Mutating a minibinder against a CDI immunity protein

The target is a CDI immunity protein domain-containing protein from Paenibacillaceae: MNTVYDDKNKLILMYEEKGLEKGSVIDVLGDFVLEHDIVKVLEGFLNEYIERRDYMGVIYSDEYDVGDEGYFGENRVLFYYGVDDNYDIVSYKELYDYLQVACNFYIEKNSDKKDEINEYLLRIKSKYGIEE

The starting minibinder has 81 residues: SAEIDRLVDEFVAEANPRMIKDLLMDVLKDDDISPETAIQIFSRVKYLTENSPDAKDPLYQQLIKSSGKLIEMMKEKIARR

Folding the sequences together gives this model.
């Protein structure tokens, strides 16, 4: 029997295998692939905007000006999950690596979505300026 | 109501901090759970974590703080009805 907690543990192990350890990123992407429409989520990453929730968010650094109190670096993305003060910051390359794992996890359970998801990943890769 | 507290006690007794955080978030996300019931659950988690032998652990401190913030969020929801 597979439960939401068993699925999340599997995803965490997939991230650990790849050496991807930023917990706030893993938690947000876990919520997205387990609880939301993956295509709508990928469109958000492509458009570099995801509507925030009371309990989680993805914030692109272009929302701030350099010198603002909350500025966290150029071409960075901040992830938070929950109502504590924890967060993680990633580059576009790191974010893409995290997205690939989350999408592969989703495809394992939803193989009919593979081509559509991979198309979105290629568009995101291009948008983020990632070579290779 | 006493049944809710018993279920929370059973869950927390067997849970690590990550599982407790997941419970809090699942309750917050569930549209079928009333704000009043959510407050009961969050309050019970806060109580149990405050009185845990591990209460001084930074992860437990985060759960205590998060539970408090979640209670206030639910009170605001009720006030807006």
């Amino acid at each position: 029997m597979n439960t939401v907690y068993d699925d999340k543990n599997k995803l965490i192990l997939m991230y650990e295998e790849k050496g991807l350890e930023k917990g706030s990123v893993i938690d947000v992407l876990g919520d997205f692939v387990l609880e939301h429409d993956i295509v709508k989520v990928l469109e958000g990453f492509l458009n570099e905007y995801i509507e925030r929730r009371d309990y989680m968010g993805v914030i692109y650094s272009d929302e701030y000006d350099v010198g603002d109190e909350g500025y966290f670096g150029e071409n960075r993305v901040l992830f938070y999950y929950g109502v504590d003060d924890n967060y993680d910051i990633v580059s576009y390359k790191e974010l893409y690596d995290y997205l690939q794992v989350a999408c592969n996890f989703y495809i394992e359970k939803n193989s009919d979505k593979k081509d559509e998801i991979n198309e979105y990943l290629l568009r995101i890769k291009s948008k983020y300026g990632i070579e290779e | 109501s006493a049944e809710i507290d018993r279920l929370v006690d059973e869950f927390v007794a067997e849970a690590n901090p990550r599982m407790i955080k997941d419970l809090l978030m699942d309750v917050l996300k569930d549209d079928d759970i009333s704000p009043e019931t959510a407050i009961q659950i969050f309050s019970r988690v806060k109580y149990l974590t405050e009185n845990s032998p591990d209460a001084k652990d930074p992860l437990y401190q985060q759960l205590i703080k998060s539970s408090g913030k979640l209670i206030e969020m639910m009170k605001e929801k009720i006030a807006r009805r």

The site combines a helical face of the target (Lys8, Asn9, Ile12, Asp31, Glu35), strand residue Tyr81, and loops bearing Tyr5, Tyr55 and the stretch from Gly82 to Asn86. The binder meets it mainly through helices 2 and 4. Every structure and outcome here is computed, and none comes from an assay.

Each design is compared with the template, the best design so far, which changes only where stated. Mutated residues are the binder's, and the partners they contact are the target's.

1. Arginine goes in place of Met19, which grazes target Tyr5, and proline in place of Lys21, which hydrogen-bonds to the Tyr81 backbone and pairs with Asp84. Does predicted affinity rise, fall or hold? It falls sharply, and the complex cannot be modelled reliably. Proline may distort helix 2, though arginine could share the blame.

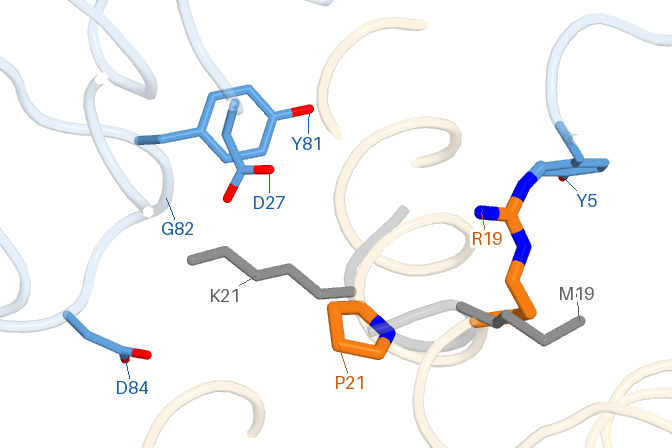
Proline at 21 and arginine at 19 near Tyr5, Tyr81 and Asp84, with old side chains gray, new ones orange and target residues blue. Each close-up shows one of several predicted models, with close polar atoms joined by dashes; the text follows the consensus of the predictions, so the two can differ.

2. We put phenylalanine in place of Met25, tyrosine in place of Gln62 and alanine in place of Lys69, whose partners are target Tyr81 and Gly82, Asn86, and Val83 respectively. Before we order this design, would it hurt binding? Yes, predicted binding suffers. The placement is uncertain, so no one mutation can be blamed.

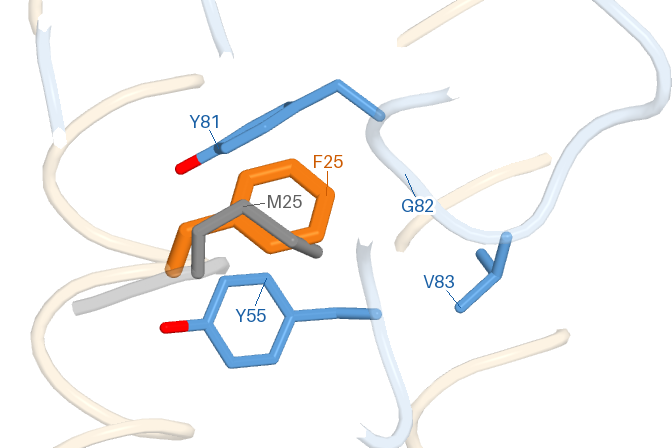
Phenylalanine at 25 beside target Tyr55, Tyr81 and Gly82.

3. Take histidine in place of Lys21, the partner of target Tyr81 and Asp84, and glutamate in place of Ser66, which skims Val83 and Asp84. Is this a stronger binder? No, it is predicted to be far weaker, with no dependable pose. Glutamate may be repelled by the acidic loop.

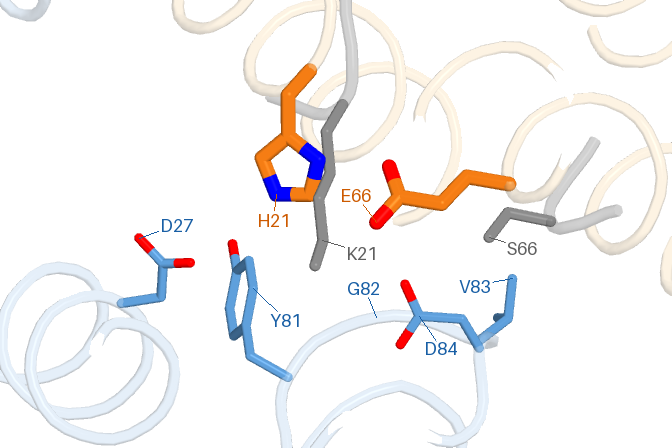
Histidine at 21 and glutamate at 66 near target Tyr81 and Asp84.

4. Glutamine goes in place of Asp22, which rests on target Tyr5 and pairs with Lys8, and phenylalanine in place of Leu23, which brushes Tyr5. Is recognition compromised? No, predicted recognition improves, and this becomes the template. Gln22 keeps Tyr5 and hydrogen-bonds to Lys8 and Tyr81, while Phe23 stays marginal. A neutral amide plausibly suits this largely acidic surface, though the mutations are not separated.

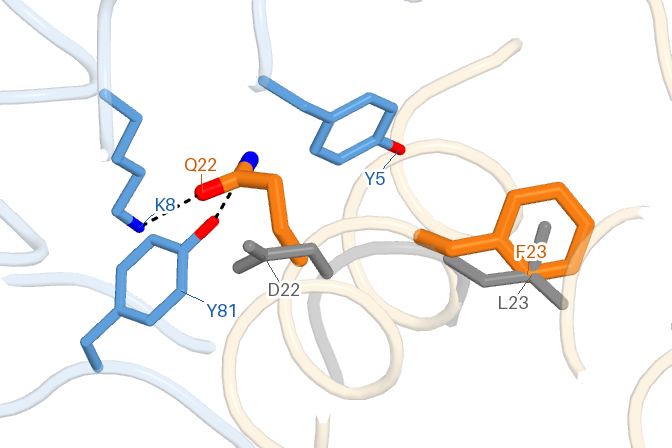
Glutamine at 22 and phenylalanine at 23 near target Tyr5, Lys8 and Tyr81.

5. Arg18 touches target Ile12 and pairs with Asp27, but sits near positive Lys8; Gln62 bonds to Asn86, and Met73 grazes Val83. Does it hurt to put isoleucine, tryptophan and phenylalanine in their respective places? Yes, predicted binding drops steeply. No trustworthy complex emerges to show why.

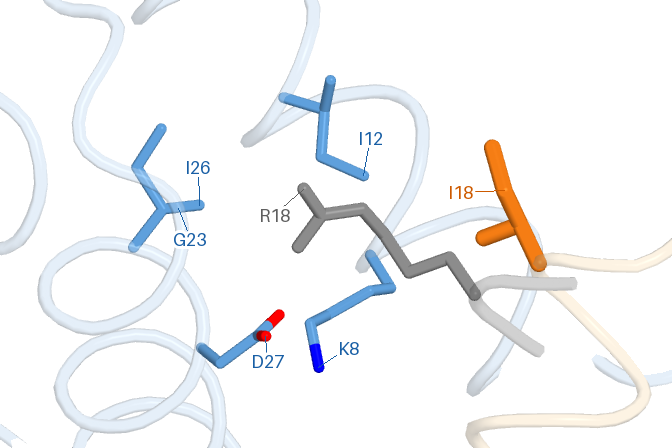
Isoleucine at 18 near target Lys8, Ile12 and Asp27.

6. Now try tryptophan in place of that same Arg18, with leucine in place of Asn16, a loop residue with no steady partner. Is binding left intact? Yes, and it is predicted to improve greatly, giving a new template. Trp18 lies against target Tyr5, Lys8, Asn9 and Ile12, and the binder's Phe23 backbone gains a hydrogen bond to Tyr5. Leu16 stays out of contact, so the likelier cause is the broad ring, which covers this patch and removes a charge beside Lys8.

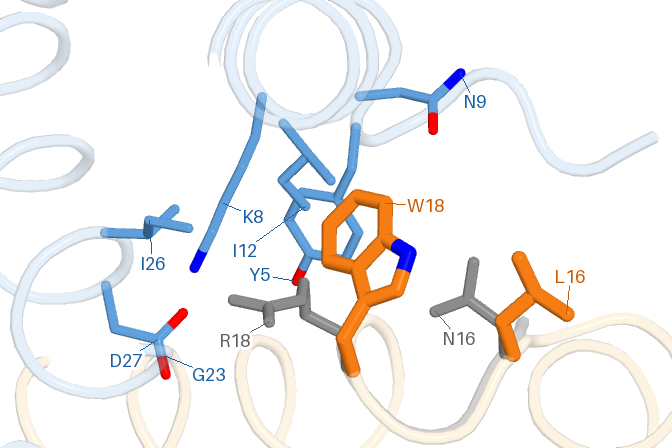
Tryptophan at 18 and leucine at 16, with target Tyr5, Lys8, Asn9 and Ile12.

7. Serine goes in place of Thr49, away from the interface, and arginine in place of Gln62, which hydrogen-bonds to target Asn86. Is this affinity-enhancing, reducing or neutral? Neutral, by prediction, so the template stays. Arg62 leans on Asp84 and Asn86 without that hydrogen bond, perhaps an even trade.

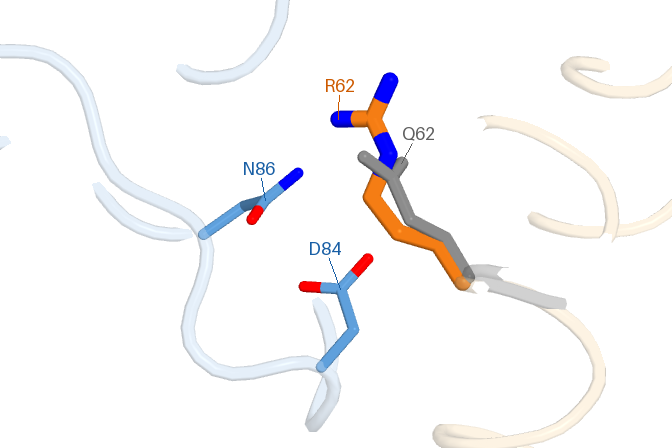
Arginine at 62 beside target Asp84 and Asn86.

8. Consider phenylalanine in place of Lys29, which pairs with target Asp31 and Glu35 and touches Tyr55. Add lysine in place of Gln62, at Asn86, and isoleucine in place of Leu70, at Val83. Would ordering these cost us binding? Yes, predicted binding suffers. Phe29 moves to Arg53, Met56 and Tyr81, Lys62 hardly reaches the target, and Ile70 keeps Val83. Losing both of Lys29's salt bridges probably matters, and the binder's hydrogen bonds to Tyr5 go too.

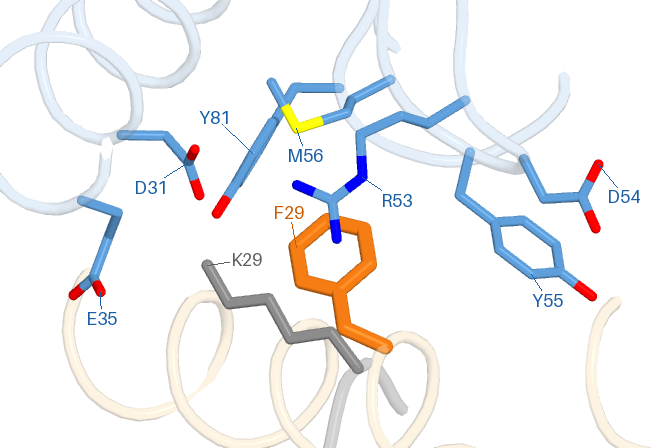
Phenylalanine at 29 with target Asp31, Glu35, Arg53, Met56 and Tyr81.

9. Arginine goes in place of both Lys21, at target Tyr81 and Asp84, and Gln22, which bonds to Lys8, Asp31 and Tyr81. Histidine goes in place of Phe23, at Tyr5. Is the binder stronger? No, it is modelled as much weaker. Both arginines form salt bridges, but Gln22's hydrogen bonds vanish, as do those from binder positions 23 and 26 to Tyr5. Extra charge pairs apparently cannot replace that network.

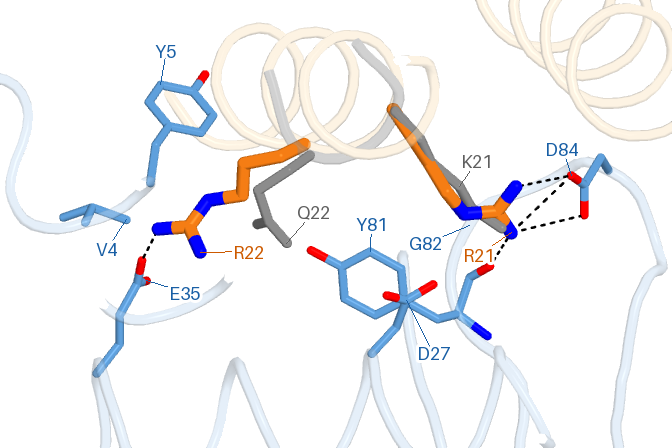
Arginines at 21 and 22 near target Asp27, Glu35, Tyr81 and Asp84.

10. We put tryptophan in place of Phe11 and isoleucine in place of Phe23, both at target Tyr5, and arginine in place of Lys65, which pairs with Asp85. Does recognition suffer? Yes, in the prediction it does. Trp11 only skims Met1, Ile23 touches Tyr5 without the backbone bond, and Arg65 finds no steady partner. Any of these losses could contribute.

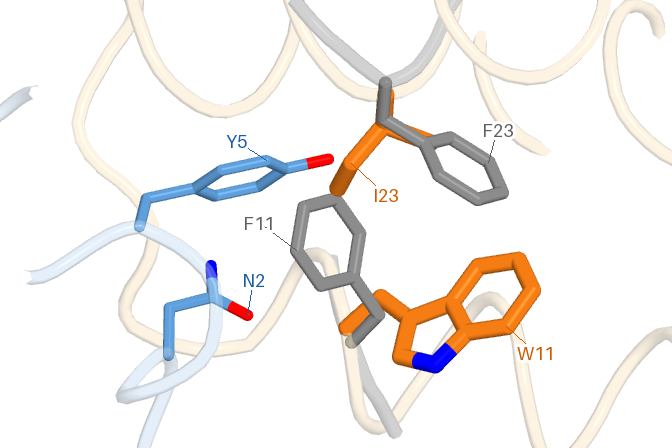
Tryptophan at 11 and isoleucine at 23 near target Asn2 and Tyr5.

11. What about histidine in place of Gln22, the partner of target Tyr5, Lys8, Asp31 and Tyr81, with isoleucine in place of Leu70, at Val83? Predicted binding is badly hurt. Ile70 keeps Val83 and His22 still bonds to Lys8 and Tyr81, but it leaves Tyr5 and Asp31 for Asp27. The binder's Lys21 and Met25 also lose contacts, suggesting that the ring shifts helix 2.

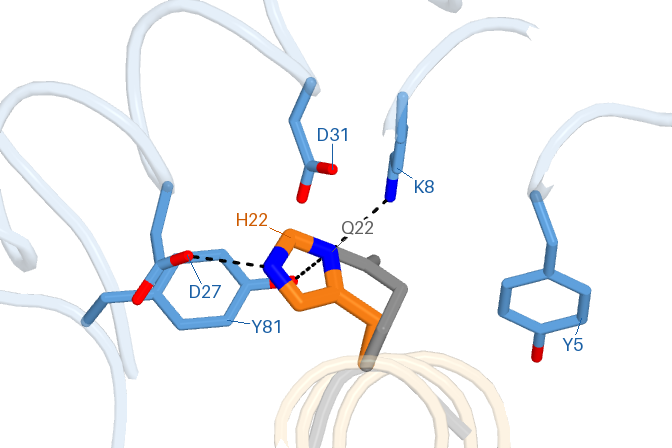
Histidine at 22 among target Tyr5, Lys8, Asp27 and Tyr81.

12. Arginine goes in place of Lys21, at target Tyr81 and Asp84, and leucine in place of Phe23, whose backbone bonds to Tyr5. Does binding survive? It is predicted to be severely impaired. Leu23 preserves the bond, while Arg21 leaves both partners for Asp27. Losing Tyr81 may matter, though Arg21 holds it in design 9, which also fares poorly.

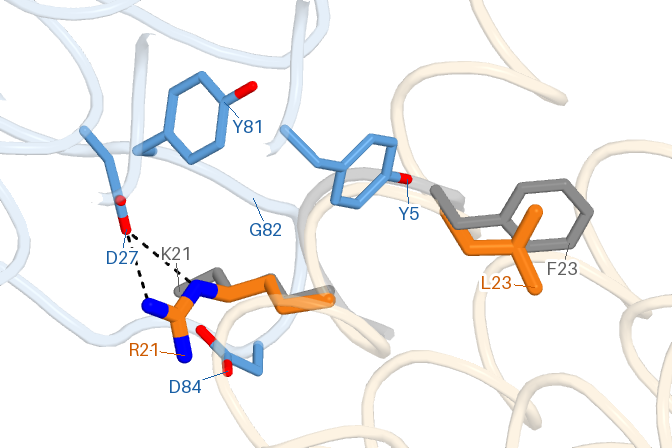
Arginine at 21 and leucine at 23 with target Tyr5, Asp27 and Tyr81.

13. Take tyrosine in place of Phe11 and methionine in place of Asp26, both at target Tyr5, and phenylalanine in place of Leu70, at Val83. Which way does computed affinity go? Far down, with no credible pose. Methionine cannot reproduce Asp26's hydrogen bond, but that is only one candidate cause.

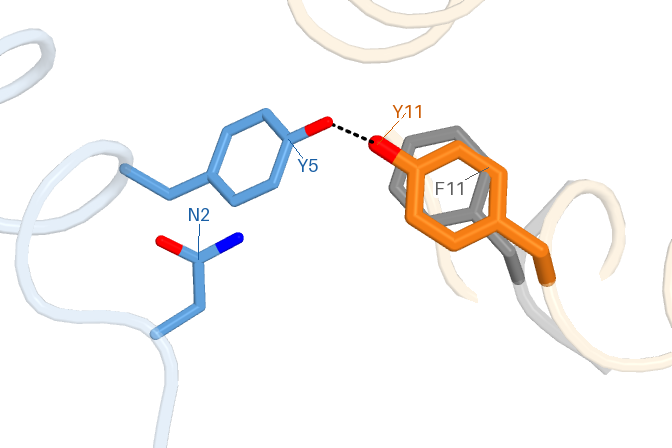
Tyrosine at 11 near target Asn2 and Tyr5.

14. Serine goes in place of Lys21 and tryptophan in place of Gln22, both hydrogen-bond partners of target Tyr81. Before ordering, should we expect harm? Yes, predicted binding suffers greatly. Ser21 scarcely reaches Tyr81, and Trp22 spreads across Tyr5, Lys8, Gly30, Asp31 and Glu35. Hydrogen bonds to Tyr5 and Asn86 disappear elsewhere, so its bulk may unseat the binder.

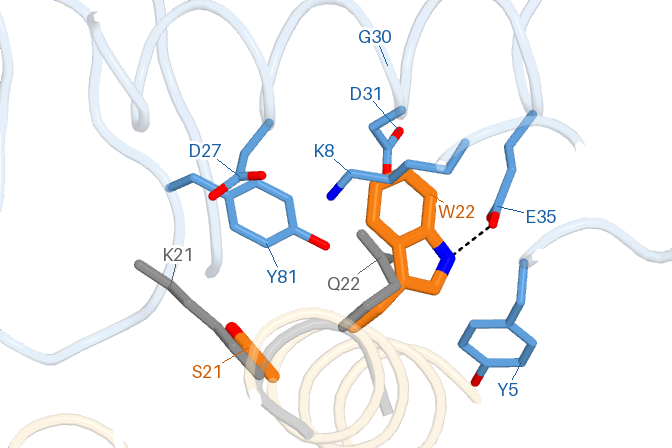
Tryptophan at 22 and serine at 21 near target Tyr5, Glu35 and Tyr81.

15. Combine histidine in place of Lys21, at target Tyr81 and Asp84, serine in place of the noncontacting Thr49, and arginine in place of Gln62, at Asn86. Is this a stronger binder? Yes, it is predicted to be stronger and becomes the template. His21 rests against Tyr81, while Arg62 takes over the Tyr81 backbone bond and the Asp84 salt bridge. Only His21 distinguishes this from design 7, so it seems to help by freeing those partners for arginine. Design 3 has His21 without that support.

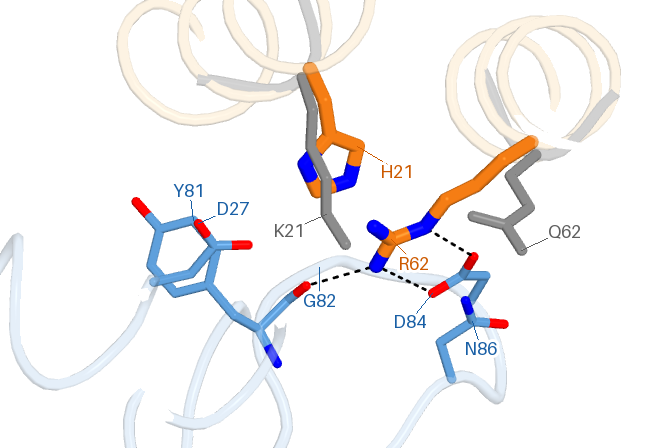
Arginine at 62 and histidine at 21 with target Tyr81, Asp84 and Asn86.

16. Histidine goes in place of Lys29, which pairs with target Asp31 and Glu35, and glutamine in place of Lys69, at Val83. Is recognition compromised? Yes, heavily so in the prediction, and the pose is unresolved. Shorter and mostly uncharged, histidine is probably a poor partner for the two acids.

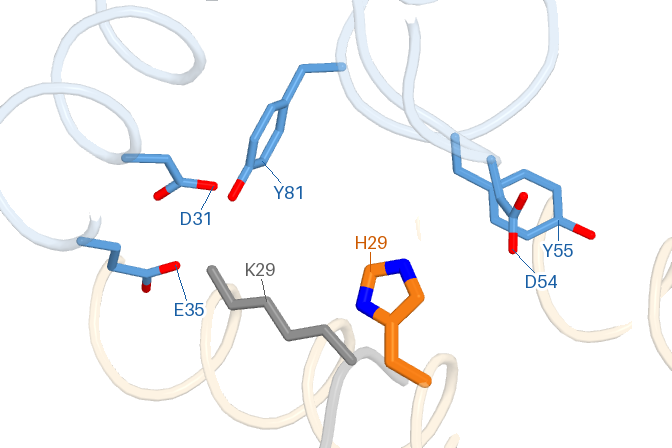
Histidine at 29 near target Asp31, Glu35 and Tyr55.

17. Glutamate goes in place of both Met19 and Gln22, and glutamine in place of Asp26; all three originals contact target Tyr5. Does this hurt? Yes, predicted binding falls a long way. Glu19 still touches Tyr5, and Glu22 pairs with Lys8 but sits near negative Glu35. Gln26 turns to Glu35, and the binder's Phe11 loses Tyr5. Repulsion and a looser hold on Tyr5 may both contribute.

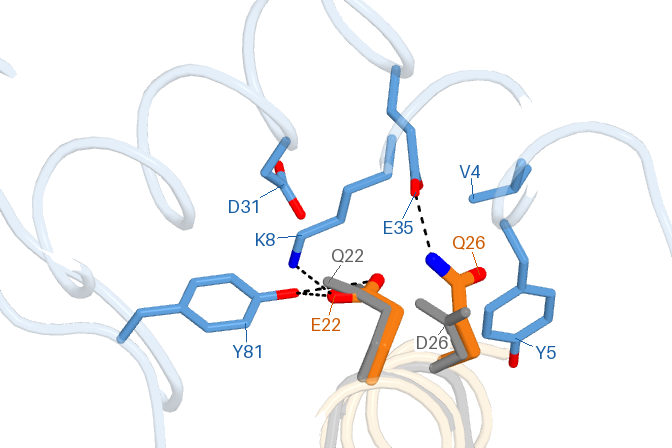
Glutamate at 22 and glutamine at 26 near target Tyr5, Lys8 and Glu35.

18. Put phenylalanine in place of both Met19, at target Tyr5, and Arg62, at Tyr81, Asp84 and Asn86. Is binding left intact? No, it is predicted to be greatly impaired, with no reliable placement. Phenylalanine offers neither of arginine's polar interactions, a likely part of the cost.

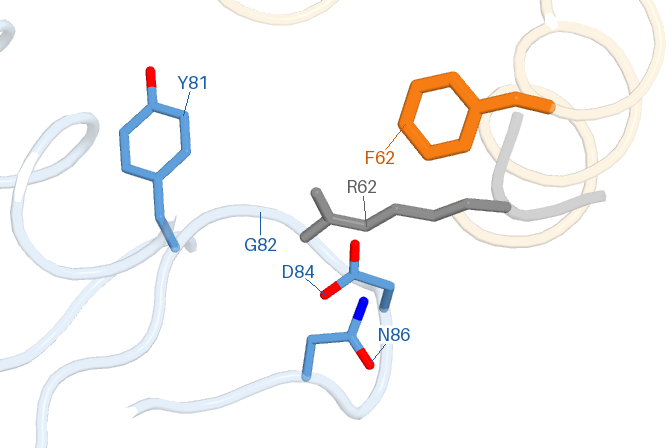
Phenylalanine at 62 near target Tyr81, Asp84 and Asn86.

19. Lysine goes in place of Phe11, at target Tyr5, and asparagine in place of Gln22, which touches Tyr5 and Tyr81 and bonds to Lys8 and Tyr81. Does predicted affinity rise, fall or hold? It falls sharply. Lys11 still touches Tyr5, and Asn22 keeps both hydrogen bonds but no longer nestles against the tyrosines. The shorter amide and the lost aromatic ring could each matter.

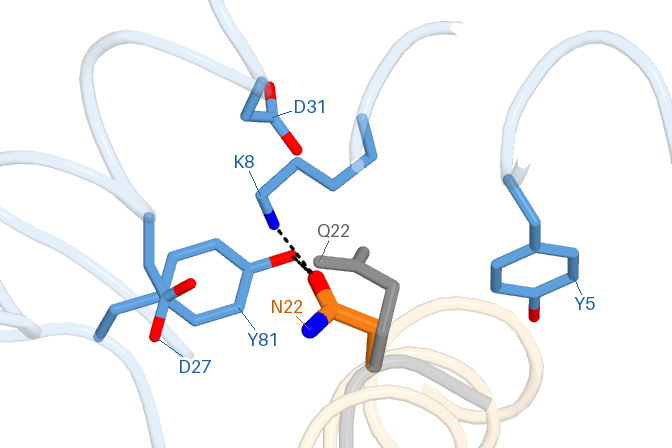
Asparagine at 22 with target Tyr5, Lys8 and Tyr81.

The best overall is design 15, which has a confidently modelled interface and is predicted to bind far better than the start. It carries Leu16, Trp18, His21, Gln22, Phe23, Ser49 and Arg62, and its sequence is: SAEIDRLVDEFVAEALPWMIHQFLMDVLKDDDISPETAIQIFSRVKYLSENSPDAKDPLYQRLIKSSGKLIEMMKEKIARR

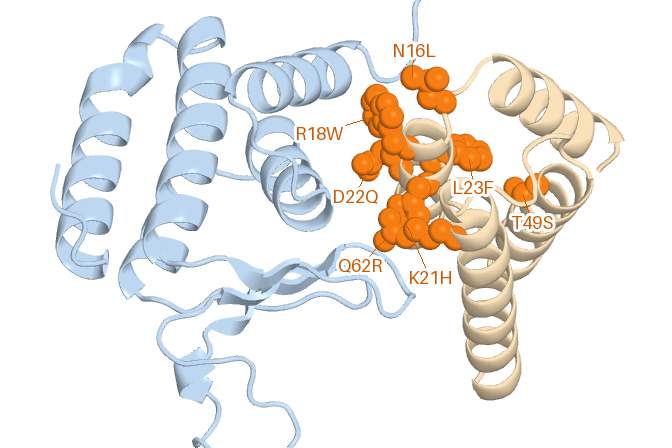
The final complex, target pale blue and binder pale orange, with side chains that differ from the start as orange spheres.

What does this target want? Along helix 2, the predictions favor a broad aromatic at binder position 18, over target Tyr5 and Ile12, and glutamine at 22, reaching Tyr5, Lys8 and Tyr81. They favor keeping the binder's Phe11, Met19 and Asp26 around target Tyr5, and positive Lys29 between Asp31 and Glu35. At target Tyr81 and Asp84, they favor histidine at 21 together with arginine at 62. The binder's Met25 and Leu28 supply nonpolar contact with Tyr55, as Leu70 and Met73 do with Val83.

The predictions discourage proline in helix 2, added acids near the target's own, rings at 29 or 62, and bulkier, shorter or charged side chains at 22. Since the mutations come in groups, these cautions apply most firmly to the combinations tried.